# Minibinder design against a DUF1090 domain-containing protein

The target was a DUF1090 domain-containing protein from Betaproteobacteria.

Target sequence (possibly a single domain): MKRLVSRLLLSFGSMLTATLPLDAAYAADPCLQQRQAILEQIDQAKRHGNENRIAGLNRALREQEAHCTPESLRKKREQDVAEAREEVAERERELQEAKREGRDADKIAKREAKLKEAQEELAQAQKALGT

Starting minibinder: DNAKTQIKVAYTIIEQPIDSLLSAINKEEAAAKGAGDPRALRAVRKLKRKVRRIRRKIKRLYRQLMAALQ

The two are predicted to dock like this:
């Protein structure tokens, strides 16, 4: 019992230090990935003595730490999907209106291109949510 | 790769004020809706669409840059 408790505590501590070869869990957490990338840029800015960049990166790090959680990121991804669906619906309405008004082929093609672009953004937003 | 990391960090920095602005706009939209002020609601929604369009363009550029860097 005592040795199992010690192993659990060591395992818990190891998960907190990022020394574990649990790259799958780290890779699945975009907030940790973002934080690590900012920290790497801070180290580089320090080596170059770039004080303005260090200050900007520290500000970005504080914002990331304050607002990025698995829950907040999922809610943002859900909002992105909802917004992309609204955009597709709007572009589709514009295309159908242009067709009903008998607009020329150039005007129709522009609306079709905007609709296709909106559909691609929706697919990207859905992909981001499912990860 | 330092170039990929710099672009990822730049994207994170750019998105933070845009997300803050959209959060503030969403609060103004809710206030206009609750007050029953249709003129204010239309104005806030127009602003919201413009800011969302800018965010989409930045996101698309980021994806293109990351794809080019592999």
């Amino acid at each position: 019992m005592k040795r199992l408790v010690s192993r659990l505590l060591l395992s818990f501590g190891s998960m907190l230090t990022a020394t574990l070869p649990l790259d799958a869990a780290y890779a699945a957490d975009p907030c940790l990935q973002q934080r690590q990338a900012i920290l790497e840029q801070i180290d580089q800015a320090k080596r170059h003595g770039n004080e303005n960049r260090i200050a900007g990166l520290n500000r970005a790090l504080r914002e990331q730490e304050a607002h990025c959680t698995p829950e907040s990121l999922r809610k943002k991804r859900e909002q992105d999907v909802a917004e992309a669906r609204e955009e597709v619906a709007e572009r589709e309405r514009e295309l159908q209106e242009a067709k009903r008004e008998g607009r020329d082929a150039d005007k129709i093609a522009k609306r079709e291109a905007k609709l296709k672009e909106a559909q691609e953004e929706l697919a990207q937003a859905q992909k981001a949510l499912g990860t | 790769d330092n170039a990929k990391t710099q672009i990822k960090v730049a994207y994170t920095i750019i998105e933070q004020p845009i997300d803050s602005l959209l959060s503030a706009i969403n609060k103004e939209e809710a206030a206009a809706k609750g007050a029953g002020d249709p003129r204010a609601l239309r104005a806030v929604r127009k602003l919201k669409r413009k800011v969302r369009r800018i965010r989409r363009k930045i996101k698309r550029l980021y994806r293109q840059l990351m794809a080019a860097l592999q």

All structures and binding effects described here were predicted by computation, not measured in a laboratory.

Round 1. Swapping Ile7 to Val and Arg52 to Ile was predicted to be neutral, so the starting design remained the baseline. Position 7, in the binder's first helix, had no lasting target contact with either residue. In the second helix, Ile52 still lay against target Glu83 but lacked the arginine's salt bridges to Glu83 and Glu86. Binder Arg53 formed new ones with Glu87 and Glu94, perhaps compensating, though it also approached the positively charged Arg91.

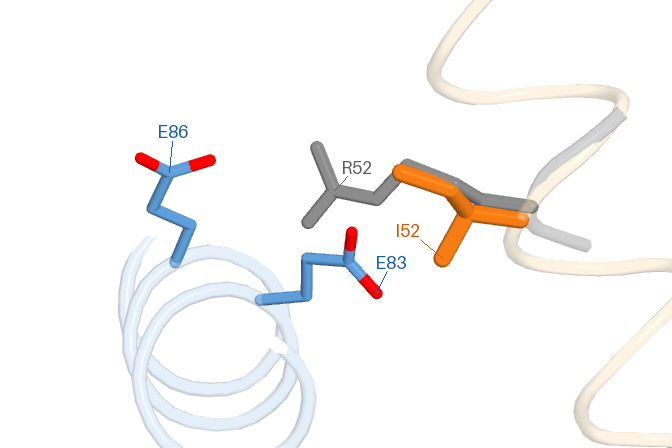
Arg52 to Ile beside target Glu83 and Glu86, with the old side chain in gray, the new one in orange and target residues in blue. Throughout, dashed lines are the polar contacts of just the one model drawn; the text counts only contacts that most of the models share.

Round 2. Val9 to Tyr with Arg60 to His made the binder far less likely to bind, by the model, and was discarded. Val9 had nestled against target Ala37, Ile38 and Gln41, while Arg60 had paired with Glu117 and Glu121. The variant could not be placed reliably on the target. Tyrosine may have been too bulky, or the mostly uncharged histidine a poor partner for the glutamates.

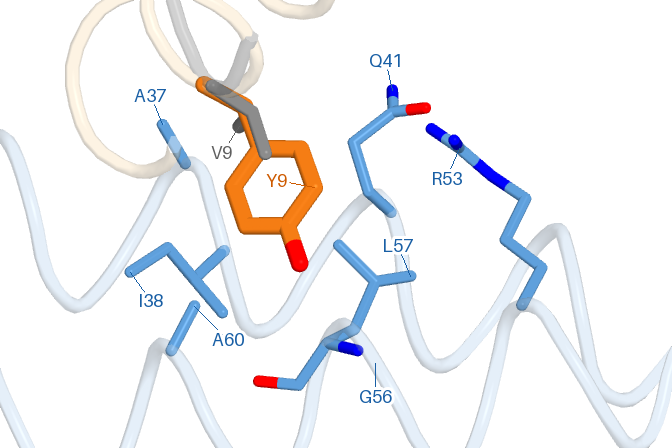
Val9 to Tyr, overlaid on the earlier pose, near target Ala37, Ile38, Gln41 and Leu57.

Round 3. Ile13 to Met and Gln16 to Ile were together expected to reduce affinity, and neither was kept. Both original residues had rested on target Ala60, with Gln16 also touching Glu63 and hydrogen bonding to the Ala60 backbone. An isoleucine side chain cannot make that bond, but with no dependable pose for the variant, the cause remained uncertain.

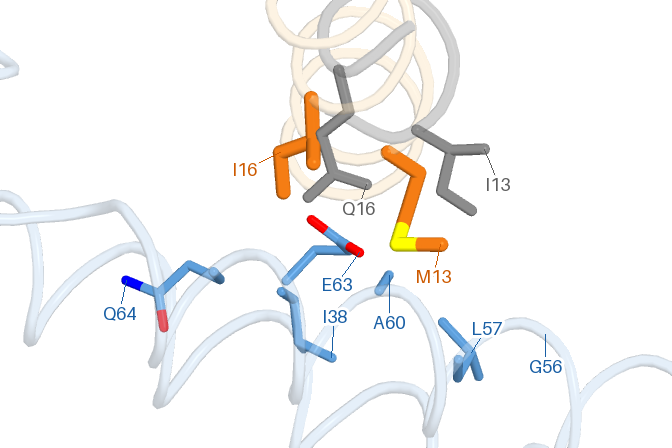
Ile13 to Met and Gln16 to Ile, with target residues including Ile38, Ala60 and Glu63.

Round 4. Asp19 to Glu, in the first helix, left predicted affinity about unchanged and was not adopted. The longer acid preserved the salt bridge to target Lys76, suggesting that either length could reach it. Elsewhere, binder Arg55 lost its pairing with target Asp80 at no evident cost.

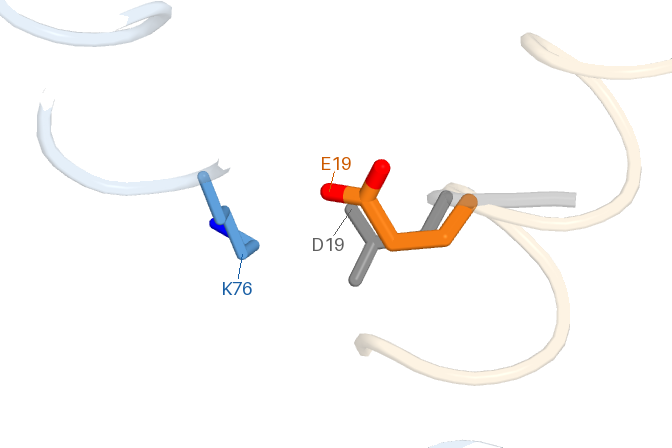
Asp19 to Glu next to target Lys76.

Round 5. With Gln16 to Leu and Arg52 to Asp, the binder was predicted to bind much more weakly, and the baseline stood. No trustworthy pose emerged. Leucine could not supply the hydrogen bond to the backbone of target Ala60, and aspartate put a negative charge where arginine had paired with Glu83 and Glu86. Repulsion there was plausible, since merely removing the positive charge had been tolerated in round 1.

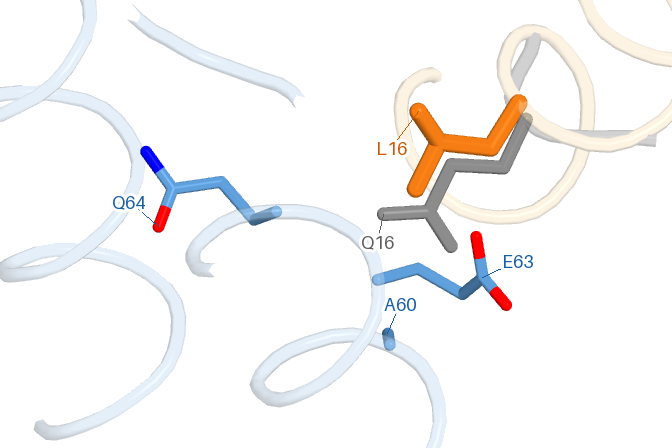
Gln16 to Leu, overlaid on the earlier pose, with target Ala60, Glu63 and Gln64.

Round 6. Asn2 to Ile plus Gln16 to Glu was predicted to be deleterious and was dropped. Asn2 had hydrogen bonded to target Gln41, whereas Ile2 only grazed Gln41 and Gln44. Glu16 left Ala60 and Glu63 and just brushed His67. Glutamate lacks the amide that can donate to a backbone carbonyl, and Glu63 may have repelled it. Every replacement of Gln16 had removed that donor, though always alongside another swap.

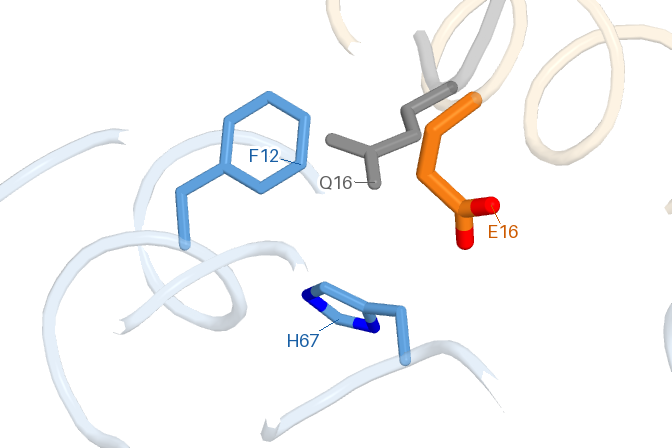
Gln16 to Glu, with the old binder overlaid on the new pose, and target Phe12 and His67.

Round 7. Lys8 to Ile and Arg56 to Phe were expected to enhance affinity, and the pair became the new baseline. Lys8 had made no persistent contact, but Ile8 settled against target Gln33, Gln34 and Ala37, extending the first helix's nonpolar face. Arg56 had paired with Glu87 while sitting close to the like charge of Arg91. Phe56 shed both interactions and lay against Glu121, whose side chain offers a short hydrocarbon surface. Among other binder residues, Thr5 gained a hydrogen bond to target Glu40, Arg53 engaged Glu87, and Arg60 lost its bridge to Glu121. Either swap could have driven the gain.

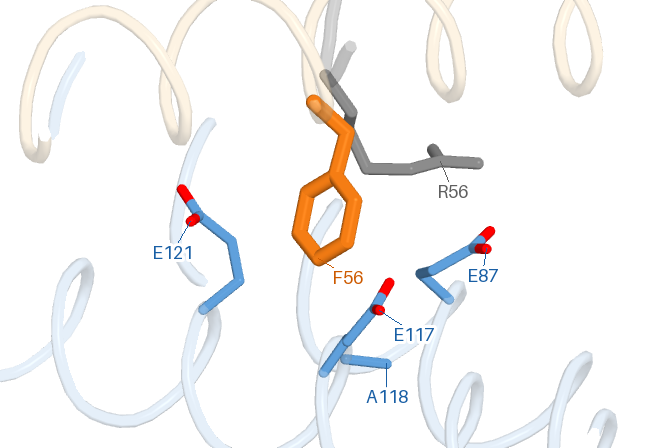
Arg56 to Phe among target Glu87, Glu117, Ala118 and Glu121.

Round 8. After Arg53 to Phe and Arg55 to Lys, the design was less likely to bind, by the model, and was set aside. Arg53 had lain along target Glu87 and Arg91 and formed salt bridges with Glu87 and Glu94. Phe53 retained only the Arg91 contact, whereas Lys55 preserved the arginine's bridge to Glu83, making position 53 the likelier cause. The pose also shifted. Binder Arg60 regained target Glu121, but Ile8 left Gln33, Arg52 stopped resting on Glu83, and Gln16 lost its hydrogen bond.

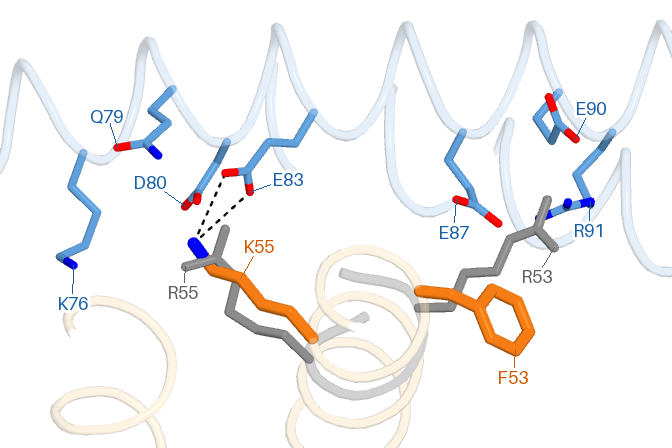
Arg53 to Phe and Arg55 to Lys, with target residues including Glu83, Glu87 and Arg91.

Round 9. Arg53 to Tyr, on its own, was expected to reduce affinity sharply and was not kept. The tyrosine made only glancing contact with target Glu87 and Lys114, and the salt bridges to Glu87 and Glu94 were gone. A long, positive side chain apparently suited this acidic patch, even with Arg91 nearby.

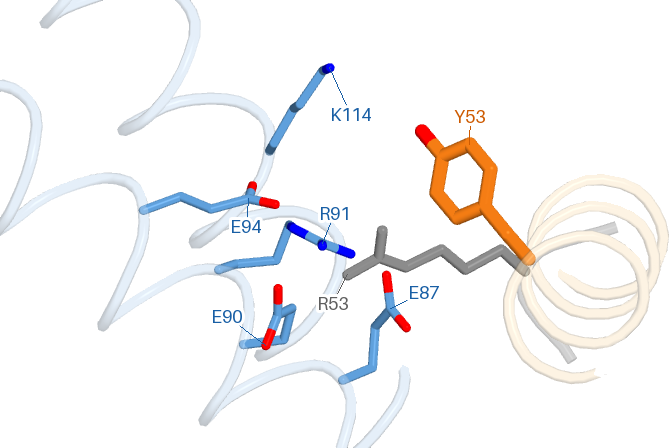
Arg53 to Tyr near target Glu87, Arg91, Glu94 and Lys114.

Round 10. Val9 to Glu with Arg49 to Asn was predicted to be strongly deleterious, leaving the baseline in place. The model found no convincing pose. Glutamate introduced a charge where valine had met the nonpolar side chains of target Ala37 and Ile38. In the second helix, the short, neutral asparagine could not reproduce Arg49's salt bridge to target Glu90. Either could have mattered.

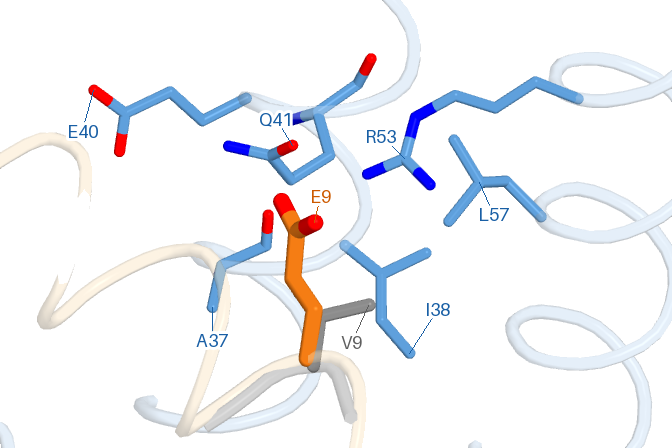
Val9 to Glu, overlaid on the earlier pose, near target Ala37, Ile38, Glu40 and Gln41.

Round 11. A variant carrying Lys4 to Glu and Arg53 to Tyr was predicted to bind far more weakly and was discarded. Position 4 stayed out of regular contact with the target. This time Tyr53 leaned on target Glu117 and hydrogen bonded to it, which apparently did not replace the bridges to Glu87 and Glu94. Round 9 had shown that the tyrosine alone could account for a large loss.

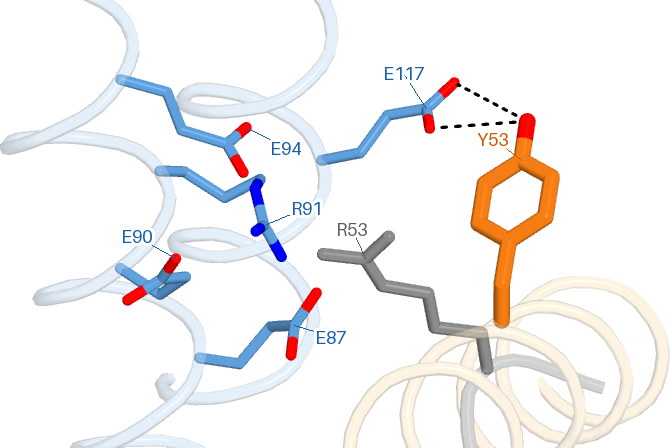
Arg53 to Tyr with target Glu87, Glu94 and Glu117 among the surrounding residues.

Round 12. Asp19 to Asn together with Arg49 to Lys was predicted to be neutral, and the baseline was retained. Asn19 gave up the salt bridge to target Lys76, while Lys49 kept the packing and charge pairing with Glu90 and also reached Glu94. Binder Arg55 no longer sat close to Lys76. The Asp19 bridge may have been dispensable, or these other changes may have offset its loss.

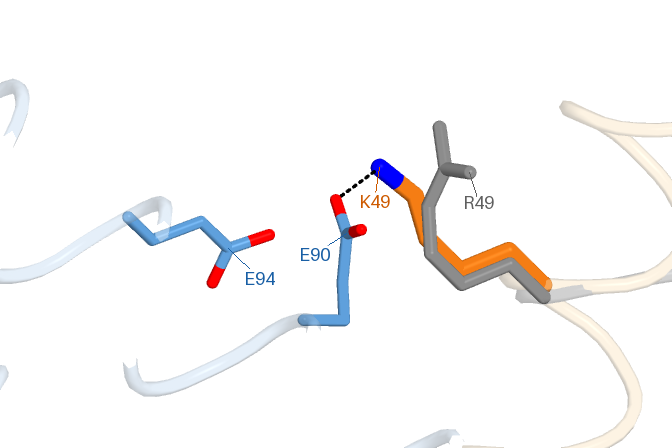
Arg49 to Lys beside target Glu90 and Glu94.

Round 13. Asn2 to Gln was expected to have little effect on affinity and was not carried forward. In this baseline, Asn2 only skimmed target Gln41 and Gln44, and the longer amide did the same, as might be expected at the tip of a helix.

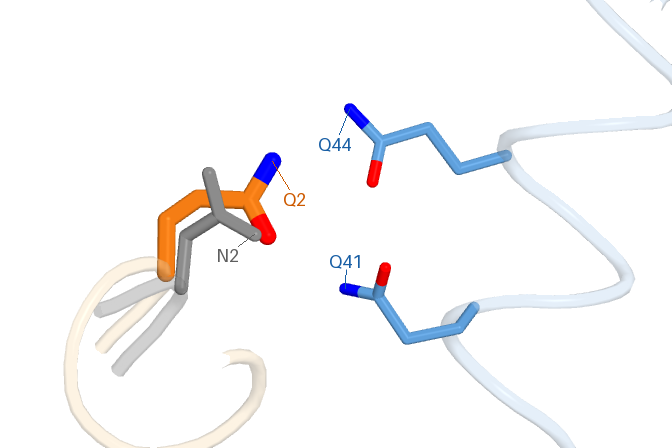
Asn2 to Gln near target Gln41 and Gln44.

Round 14. Combining Val9 to Tyr with Arg49 to Asn made binding much less likely, by the model, and both were dropped. Tyr9 touched target Ile38, Gln41 and Leu57 but not Ala37, and the pose moved. Binder Thr5 lost its hold on target Glu40 and Gln41, and Ile13 came off Ala60, as though the ring had wedged the first helix away. Asn49 also lost the Glu90 salt bridge, barely reaching Glu87, Glu90 and Arg91, so the loss could not be assigned to one swap.

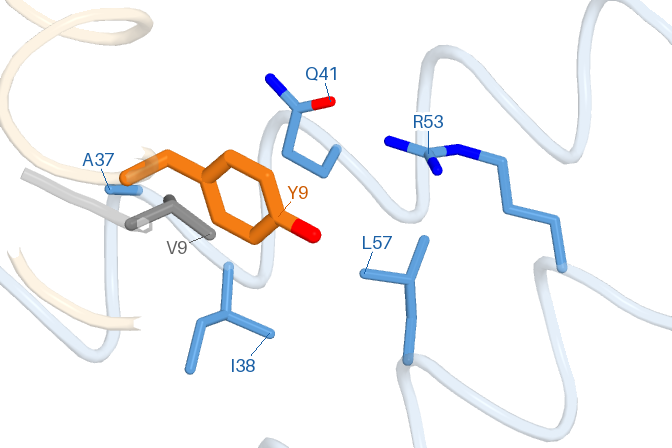
Val9 to Tyr among target Ala37, Ile38, Gln41 and Leu57.

Round 15. With Arg52 to Ile and Lys59 to Arg, the binder was predicted to bind more tightly, and this became the baseline. Ile52 kept the packing on target Glu83 and gave up the bridge to Glu86. Arg59, like the lysine, paired with Asp80 close to the positive Lys76. Binder Arg60 recovered its bridge to target Glu121, while Arg49 drew near the like-charged Arg93. These small changes did not clearly explain the gain. Ile52 had been part of a neutral pair in round 1, but on a different baseline, so Arg59 could not take sole credit.

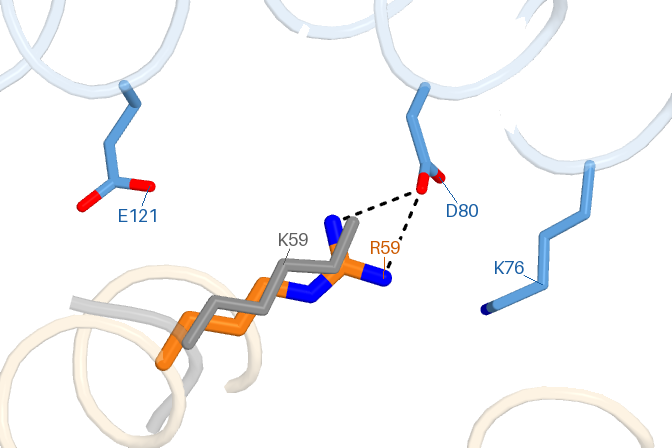
Lys59 to Arg with target Lys76, Asp80 and Glu121.

Round 16. Asn26 to Tyr was predicted to be beneficial and was carried into the baseline. From the first helix, Asn26 had scarcely reached target Gln79. Tyrosine laid its ring against Gln79 and hydrogen bonded to Glu83. The gain belonged to this swap alone, probably because the longer side chain spanned a gap and offered both a packing surface and a hydroxyl.

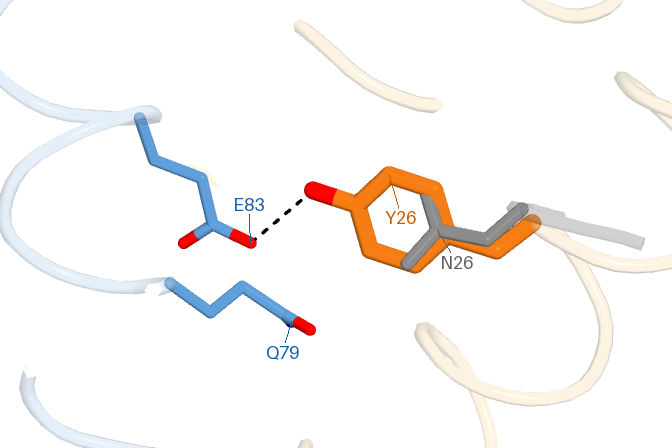
Asn26 to Tyr beside target Gln79 and Glu83.

Round 17. Arg53 to Asn and Arg63 to Leu were expected to reduce affinity, and the baseline held. Asn53 lost the bridges to target Glu87 and Glu94, keeping only a faint contact with Glu87. Arg63 had paired with Glu121 and rested on Gln124, but Leu63 made no lasting contact. Binder Phe56 also lost packing it had by then made on Glu87. Removing positive charge opposite this acidic surface probably outweighed the relief of like-charge contacts at binder Arg49 and Arg59.

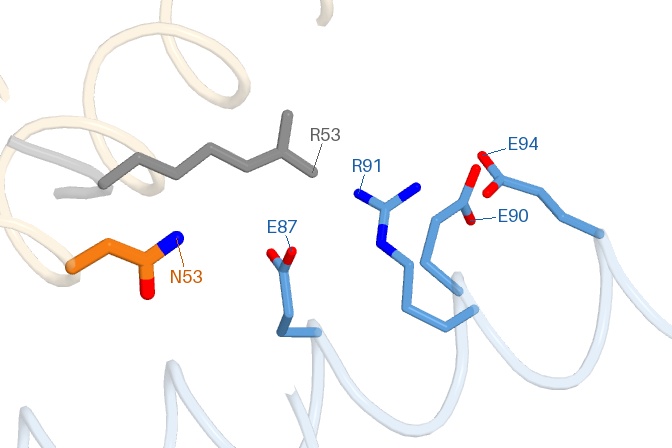
Arg53 to Asn near target Glu87, Glu90, Arg91 and Glu94.

The best design was that of round 16, carrying Lys8 to Ile, Asn26 to Tyr, Arg52 to Ile, Arg56 to Phe and Lys59 to Arg. It was predicted to bind far more tightly than the start, with a confidently modelled interface.

Final sequence: DNAKTQIIVAYTIIEQPIDSLLSAIYKEEAAAKGAGDPRALRAVRKLKRKVIRIRFKIRRLYRQLMAALQ

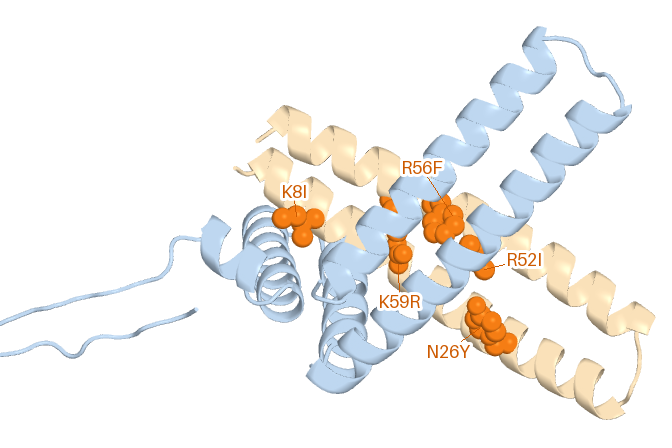
The final complex, with the target in pale blue, the binder in pale orange and the side chains that differ from the start as orange spheres.

On the first helix, the predictions favored compact nonpolar residues: Ile8 and Val9 against the target surface around Ala37, and Ile13 against Ala60. They also favored Gln16, hydrogen bonded to the Ala60 backbone, and Tyr26, reaching Gln79 and Glu83. Positions 2 and 19 tolerated conservative swaps.

On the second helix, they favored positive side chains facing the target's acids: Arg or Lys at 49 for Glu90, Arg55 and Arg59 for Asp80, and Arg60 and Arg63 for Glu121. Arg53, bridging Glu87 and Glu94, had the most direct support. Between these charges, nonpolar residues fitted well, with Ile52 on Glu83 and Phe56 on Ala84, Glu87 and Glu121.

The predictions argued most clearly against removing the charge at binder position 53. On the evidence of paired swaps only, they also disfavored a bulky or charged residue at 9, loss of the amide at 16, a short neutral residue at 49 and an acid at 52.